# Interface mutations in a nanobody designed against an Idiomarina acetyltransferase

The nanobody covers a surface made mostly of β-strands on its target, the [ribosomal protein bS18]-alanine N-acetyltransferase from Idiomarina. There, exposed aromatic and aliphatic side chains lie among charged and polar ones. All structures and outcomes are model predictions, and none was measured experimentally.

Target sequence: MKTVSTEDTKIENFEPGKPEFEVENKAHSHPWSWTVFSQSVGEHYRCRRLTQGSQVIGFTICQRVADELTLHNIAVDPAFQGRGYGNKLMQDLLDYASDHQYVVFLEVRVSNSAAIRLYEQNGFDTVGRRLNYYPLDGGREDALVMRWSRQQD

Starting nanobody (VHH) sequence: EVQLVESGGRLVRTGGSLRLSCAASGFVSSIGVMGWFRQAPGKEREVVAAIILLIDTTTHASFVKGRFTISRDNAKNTVYLQMNSLKPEDTAVYYCAADKSLTTIALDTVDYWGQGTQVTVSS

Folding the sequences together gives this model.
Amino acid sequence: MKTVSTEDTKIENFEPGKPEFEVENKAHSHPWSWTVFSQSVGEHYRCRRLTQGSQVIGFTICQRVADELTLHNIAVDPAFQGRGYGNKLMQDLLDYASDHQYVVFLEVRVSNSAAIRLYEQNGFDTVGRRLNYYPLDGGREDALVMRWSRQQD
Amino acid sequence: EVQLVESGGRLVRTGGSLRLSCAASGFVSSIGVMGWFRQAPGKEREVVAAIILLIDTTTHASFVKGRFTISRDNAKNTVYLQMNSLKPEDTAVYYCAADKSLTTIALDTVDYWGQGTQVTVSS
């Protein structure tokens, strides 16, 4: 029975803090530093967290420039993965983008298969590939650039 | 290291046109987005237009749509800002900017700035 966890959740604005930073550190193989995370503040940032009670389940951090949004970070606490929360966070972002007619871009490591599947399932397409963009231990890794836009009939 | 050199700013009359150029040199292969910002007297610097180099996608601030167009010449590592139907409120220092990001150029993320070029629109 899964109704309790899904129905008792909410998505709301947040300012980057320690609870969300802990989720980011647990969720990513290449997490952000606190300095980078905590600087995601200001008028053109859209930071949304998914909570159940006081528990932070996950979040998105986006930045708007002109009529474009960039999804900088999306994370779901590993203890809550596999329950549709990533899709819930994505739908929150894409509803907002659709309402404002924003195009959404993101960059992602080619090895991040789970994130790429999430993005593709939510209507993102790969539109570019940059060789050796991301540092790795002992080398570099390619990035994909992905784009979402509201469909027109 | 990347250097950006703007040119083309000058005095023009209301309704006139002007083309700004920004030449990039140095380690230009590291750049993912280039754009133009402007700063009017007493105002904060703001994005005017940007181009994502990998996919040739442009965006323009709403206050310049239909009047300004960003473009580039890959052979010369140069971006341009064509400015038409100029108004006195377009008076500002215009800055070329570049970012290593593949998708974003925002005031708080810019990696490299040019020195700026003055555009003055007289009534």
């Amino acid at each position: 029975m899964k109704t309790v966890s899904t129905e008792d959740t909410k998505i709301e604005n947040f300012e980057p803090g320690k609870p969300e930073f802990e989720v980011e550190n647990k969720a990513h193989s290449h997490p952000w530093s606190w300095t980078v995370f905590s600087q995601s503040v200001g008028e053109h940032y859209r930071c949304r967290r998914l909570t159940q009670g006081s528990q932070v389940i996950g979040f998105t951090i986006c930045q708007r420039v002109a009529d474009e949004l960039t999804l900088h970070n999306i994370a779901v606490d590993p203890a809550f993965q596999g329950r549709g929360y990533g899709n819930k966070l994505m739908q929150d972002l894409l509803d907002y983008a659709s309402d404002h007619q924003y195009v959404v871009f993101l960059e992602v490591r080619v090895s991040n298969s789970a994130a790429i599947r999430l993005y593709e399932q939510n209507g993102f397409d790969t539109v570019g590939r940059r060789l050796n963009y991301y540092p790795l231990d002992g080398g570099r890794e390619d990035a994909l650039v992905m784009r979402w836009s509201r469909q027109q009939d | 290291e990347v250097q950006l050199v703007e040119s083309g700013g000058r005095l023009v009359r209301t309704g006139g046109s002007l083309r700004l150029s920004c030449a990039a040199s140095g380690f230009v292969s590291s750049i993912g987005v280039m754009g133009w910002f402007r700063q009017a007297p007493g105002k904060e610097r703001e994005v005017v237009a940007a181009i994502i180099l990998l996919i040739d996608t442009t965006t323009h601030a709403s206050f310049v749509k239909g009047r300004f167009t960003i473009s580039r010449d890959n052979a010369k590592n140069t971006v341009y800002l064509q400015m038409n139907s100029l108004k006195p409120e377009d008076t500002a220092v215009y800055y070329c900017a570049a970012d290593k990001s593949l998708t974003t150029i925002a005031l708080d993320t810019v990696d490299y700035w040019g020195q700026g070029t003055q555009v003055t629109v007289s009534s």

Numbering runs sequentially along each chain and follows no antibody scheme. All mutations are in the binder, which meets the target mainly through its complementarity-determining regions (CDRs).

## Trial 1. Leu54 to Asn and Leu102 to Lys

Mutating Leu54 to Asn in CDR2 and Leu102 to Lys in CDR3 gives a variant that ranks far worse than the start. Leu54 originally rests on target Gly128 and Arg129, while Leu102 lies against target Glu107, Arg130, Tyr133 and Val145. The variant cannot be placed reliably, so its contacts are unknown. Polar replacements may weaken this packing, and lysine could be repelled by target Arg130.

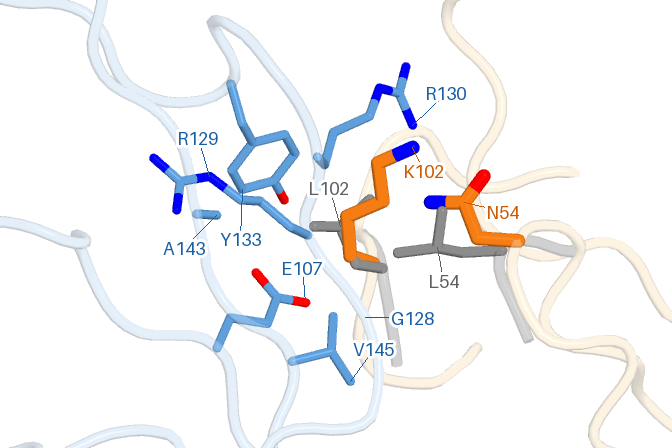
Leu102 to Lys and Leu54 to Asn, overlaid on the earlier pose, with old side chains gray, new ones orange, and target residues including Glu107, Arg129 and Arg130 blue. Throughout, dashed lines are the polar contacts of just the one model drawn; the text goes by what most predictions agree on, which may be fewer bonds.

## Trial 2. Thr103 to Asn and Asp108 to Tyr

Thr103 to Asn with Asp108 to Tyr, both in CDR3, is computed to be strongly unfavorable. Thr103 contacts target Phe105 and Val145 and hydrogen-bonds to target Glu107, while Asp108 hydrogen-bonds to target Tyr45 and Gln63. No dependable pose emerges afterwards. Asparagine may suit the nonpolar patch poorly, or tyrosine may crowd its neighbors.

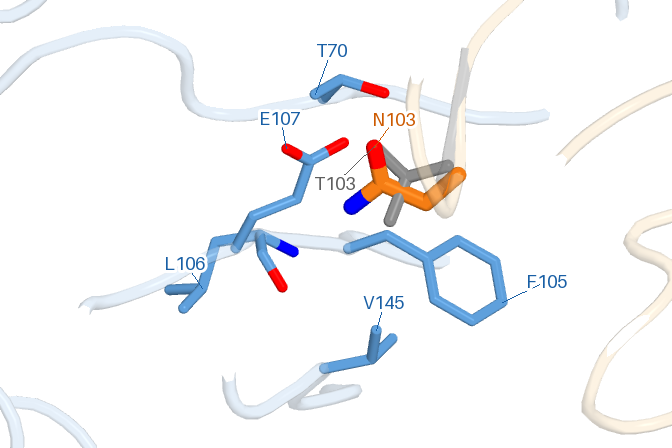
Thr103 to Asn, overlaid on the earlier pose beside target Phe105, Glu107 and Val145.

## Trial 3. Thr109 to Asp

With Thr109 to Asp in CDR3, the modelled interface deteriorates sharply. The threonine only grazes target Gln63, yet the variant's position on the target becomes uncertain. So marginal a contact does not explain the loss.

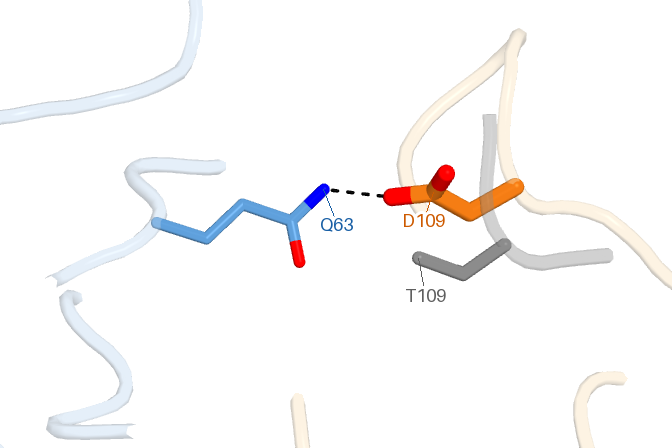
Thr109 to Asp, with target Gln63.

## Trial 4. Lys100 to Arg and Ala106 to Pro

Combining Lys100 to Arg and Ala106 to Pro in CDR3 is far inferior by the score. The original contacts are faint: Lys100 with target Tyr133, and Ala106 with target Gln63 and Val65. The new complex is poorly defined. Proline restricts the backbone and might distort the loop, but its effect cannot be separated from the arginine's.

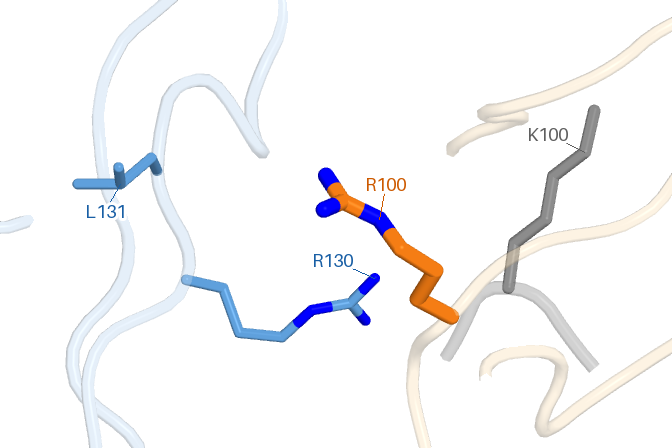
Lys100 to Arg, with target Arg130 and Leu131.

## Trial 5. Ser101 to Arg and Leu102 to Asp

A variant with Ser101 to Arg and Leu102 to Asp in CDR3 greatly underperforms in silico. Beforehand, the Ser101 side chain and Leu102 backbone hydrogen-bond to target Glu107; afterwards, no contacts can be trusted. Although arginine could pair with glutamate, it may be too bulky here, and aspartate lacks leucine's nonpolar surface.

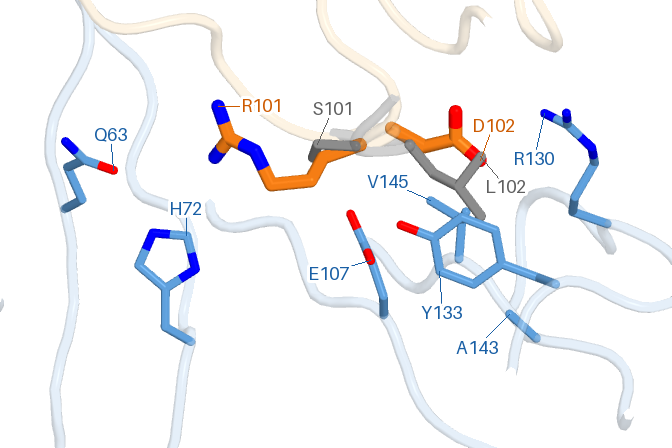
Ser101 to Arg and Leu102 to Asp, overlaid on the earlier pose near target Glu107, Arg130 and Tyr133.

## Trial 6. Ile55 to Leu

Ile55 to Leu in CDR2 ranks far worse. Isoleucine sits against target Phe105 and Val127, whereas the leucine variant has no well-defined placement. Because these side chains are isomers, the result suggests that β-branched shape matters here beyond hydrophobicity.

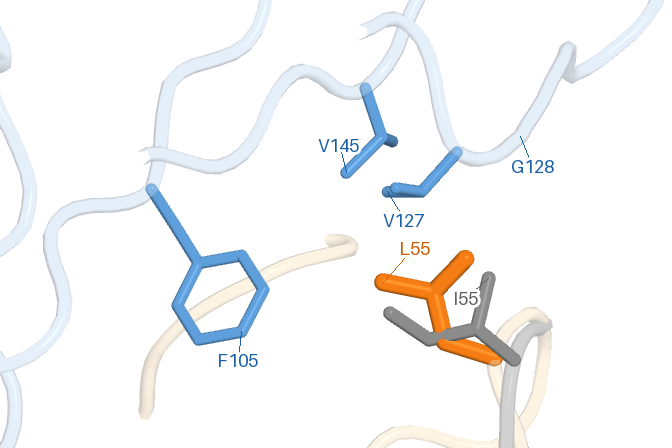
Ile55 to Leu, overlaid on the earlier pose beside target Phe105 and Val127.

## Trial 7. Ser101 to Val and Leu102 to Ile

Changing Ser101 to Val and Leu102 to Ile is computed to be highly unfavorable. The resulting pose is unreliable. Valine lacks the hydroxyl that bonds to target Glu107, and isoleucine may fit less well than leucine against target Tyr133 and Val145. Either mutation could be responsible.

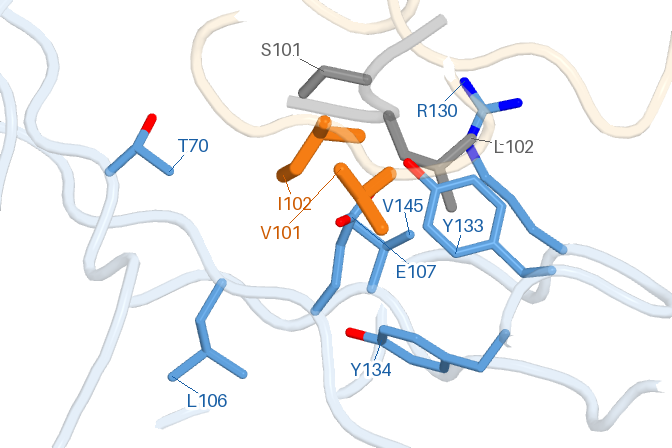
Ser101 to Val and Leu102 to Ile, with target Glu107, Arg130, Tyr133 and Val145.

## Trial 8. Leu107 to Arg

Leu107 to Arg in CDR3 ranks better than the starting design and replaces it as the best design so far. Neither side chain makes lasting contact with the target, and binder Asp108 loses its hydrogen bonds to target Tyr45 and Gln63. The contacts therefore leave the gain unexplained, though arginine may be more comfortable in solvent.

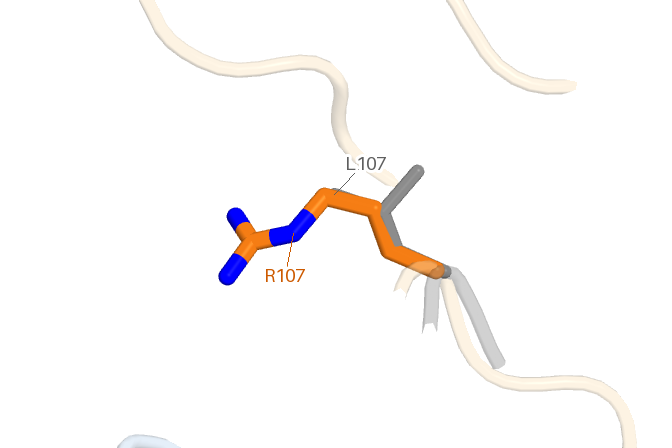
Leu107 to Arg, with no target residue near enough to be drawn.

## Trial 9. Ser29 to Asp and Ser30 to Trp

Adding Ser29 to Asp and Ser30 to Trp in CDR1 makes the design far inferior by the score. Ser29 bonds through its backbone to target Arg130, which binder Ser30 just brushes. The variant's binding geometry is unresolved. Aspartate could complement the arginine, whereas tryptophan may be hard to accommodate, but this trial tests neither alone.

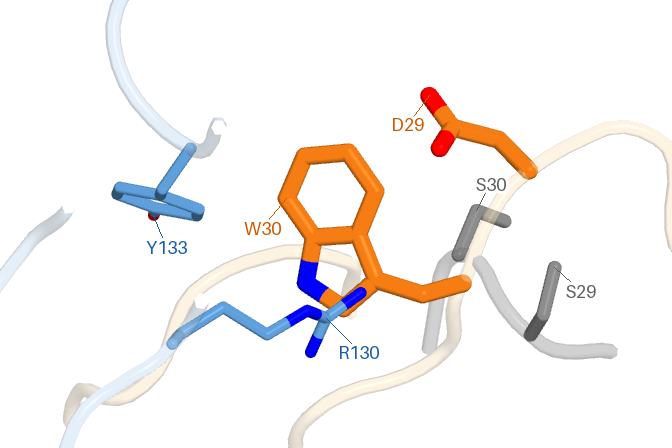
Ser29 to Asp and Ser30 to Trp, overlaid on the earlier pose near target Arg130 and Tyr133.

## Trial 10. Ser29 to Asp and Thr103 to Val

With Ser29 to Asp and Thr103 to Val, the modelled interface improves, and both mutations are carried forward alongside Arg107. Asp29 keeps the backbone hydrogen bond to target Arg130, and its acceptance here points to tryptophan as the likelier problem in trial 9.

Valine replaces threonine's hydroxyl with a methyl group. It gives up the side-chain hydrogen bond to target Glu107 but keeps the backbone one, and contacts target Thr70 as well as Phe105, Glu107 and Val145. The gain may reflect a better nonpolar match, negative charge near target Arg130, or both. Binder Thr104 meanwhile loses contact with target His72.

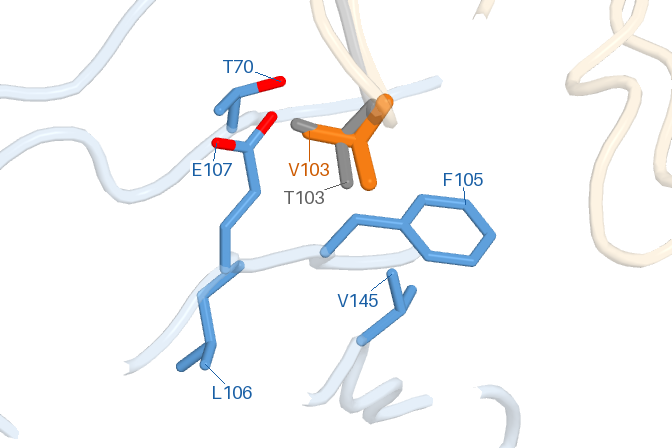
Thr103 to Val, with target Thr70, Phe105, Glu107 and Val145.

## Trial 11. Ile52 to Arg and Thr104 to Ser

Ile52 to Arg in CDR2 with Thr104 to Ser in CDR3 outperforms the best design so far in silico, and both are kept. Arg52 preserves isoleucine's contact with target Phe105 and adds a salt bridge to target Glu68. Its aliphatic stem and charged tip plausibly suit this meeting of aromatic and acidic surfaces. Ser104 hydrogen-bonds to target Thr70, against which binder Thr104 by this stage only rests.

Elsewhere, binder Thr59 gains a hydrogen bond to target Glu68, and the binder's Lys100 forms a backbone bond to target Tyr133. Binder Ile55 and Thr57 lose contact with target Phe105, as does binder Thr59 with target Ala66. The polar gains appear to outweigh the lost packing, though neither mutation can be credited alone.

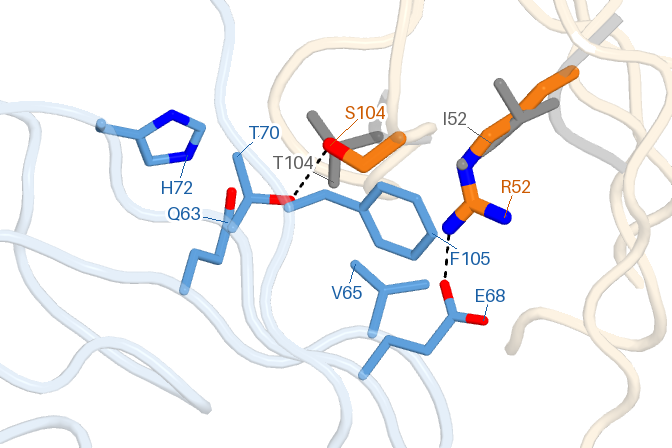
Ile52 to Arg and Thr104 to Ser, with target Glu68, Thr70 and Phe105.

## Trial 12. Leu54 to Gln and Val103 to Ile

Leu54 to Gln together with Val103 to Ile ranks far worse. Gln54 contacts target Arg130 in place of Gly128 and Arg129. Ile103 reaches target Thr70, Leu106 and Glu107 in addition to valine's current partners, Phe105 and Val145, while binder Lys100 loses its backbone bond to target Tyr133. The wider contact may represent crowding, or may fail to offset the loss of leucine.

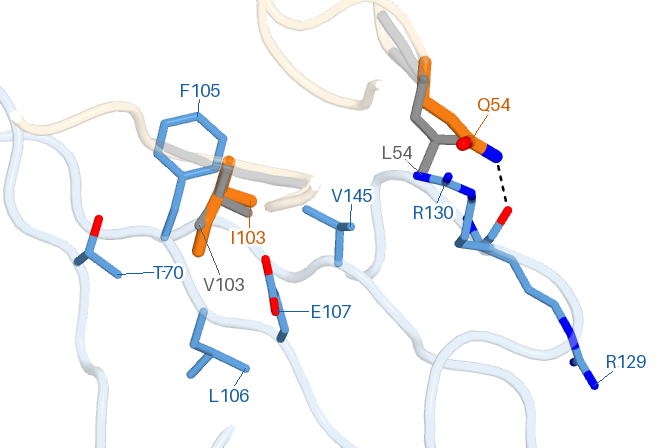
Leu54 to Gln and Val103 to Ile, with target Phe105, Glu107, Arg130 and Val145.

## Trial 13. Leu102 to Pro and Val110 to Lys

The CDR3 pair Leu102 to Pro and Val110 to Lys is computed to be unfavorable. Proline keeps leucine's packing partners but, lacking an amide hydrogen, loses the backbone bond to target Glu107. Binder position 110 has no persistent target contact in either form.

Backbone bonding to target Arg130 shifts from binder Asp29 to Ser30 and Lys100, and binder Ile55 regains target Phe105. The hydrogen bonds from binder Lys100 to target Tyr133 and binder Ser104 to target Thr70 disappear. Disrupted CDR3 bonding is a plausible cause of the decline.

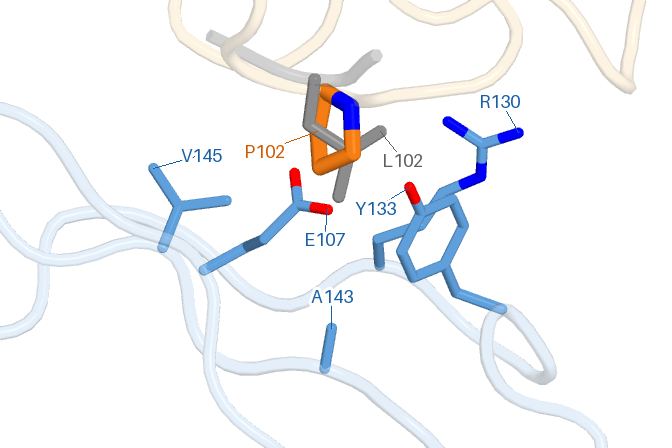
Leu102 to Pro, with target Glu107, Arg130, Tyr133 and Val145.

## Trial 14. Leu102 to Tyr

On mutating Leu102 to Tyr alone, the modelled interface deteriorates severely. Tyrosine retains the backbone bond to target Glu107 and adds a hydrogen bond to target Arg130, but no longer packs against target Glu107 or Val145. Binder Val103 picks up target Leu106, while binder Thr59 and Lys100 lose their bonds to target Glu68 and Tyr133, respectively. The ring probably cannot settle where leucine does.

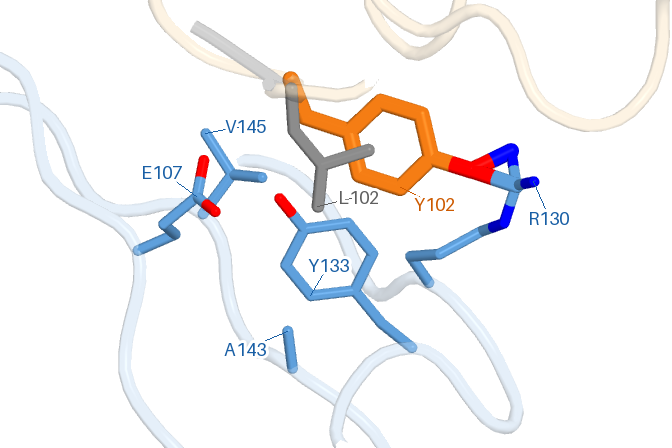
Leu102 to Tyr, with target Glu107, Arg130, Tyr133 and Val145.

## Trial 15. Ile31 to Trp

Ile31 to Trp in CDR1 underperforms in silico by a wide margin. Isoleucine only skims target Arg130, and the variant yields no trustworthy pose. The contacts offer little explanation, although the large indole might disturb the loop.

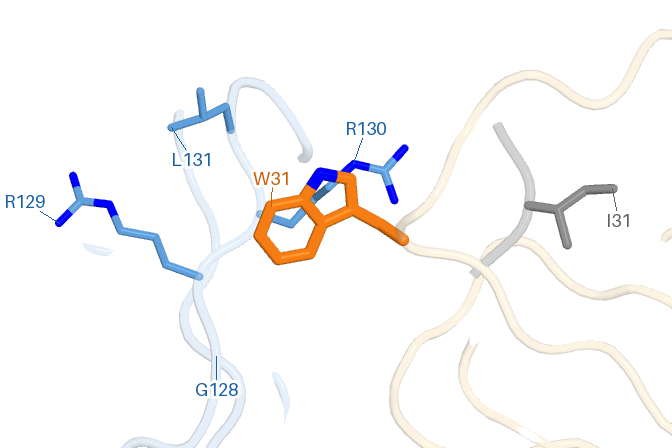
Ile31 to Trp, overlaid on the earlier pose beside target Gly128, Arg129, Arg130 and Leu131.

## The final design and what the predictions favor

The best design overall comes from trial 11 and carries Ser29 to Asp, Ile52 to Arg, Thr103 to Val, Thr104 to Ser and Leu107 to Arg. It ranks far better than the start, and its interface is predicted with confidence.

Final sequence: EVQLVESGGRLVRTGGSLRLSCAASGFVDSIGVMGWFRQAPGKEREVVAAIRLLIDTTTHASFVKGRFTISRDNAKNTVYLQMNSLKPEDTAVYYCAADKSLVSIARDTVDYWGQGTQVTVSS

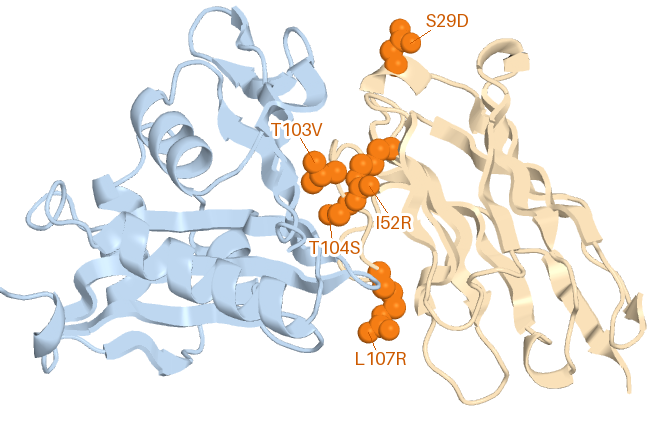
The final complex, with the target pale blue, the binder pale orange and side chains that differ from the start as orange spheres.

The predictions favor a closely fitted CDR3. Binder Leu102 lies against target Arg130, Tyr133 and Val145, and its backbone joins the binder's Ser101 hydroxyl in bonding to target Glu107. The preferred design follows these with a compact nonpolar residue at 103, facing target Phe105 and Val145, and a small hydroxyl-bearing one at 104, facing target Thr70. Its Asp108 again bonds to target Gln63.

In CDR2, the favored combination is Arg52 spanning target Glu68 and Phe105, Leu54 against target Gly128 and Arg129, Ile55 against target Val127, and Thr59 bonded to target Glu68. Further support comes from the binder's Asp29 backbone at target Arg130, framework Val47 at target Val65, and a salt bridge from framework Lys65 to target Asp67. Arginine is preferred to leucine at binder position 107 despite having no steady partner.

The predictions argue against replacing binder Leu102 or Leu54, placing tryptophan at 30 or 31, or making even the modest changes Ile55 to Leu and Thr109 to Asp. Several of these preferences rest on paired mutations, but together they favor preserving the shape of the nonpolar contacts and adding complementary polar groups around them.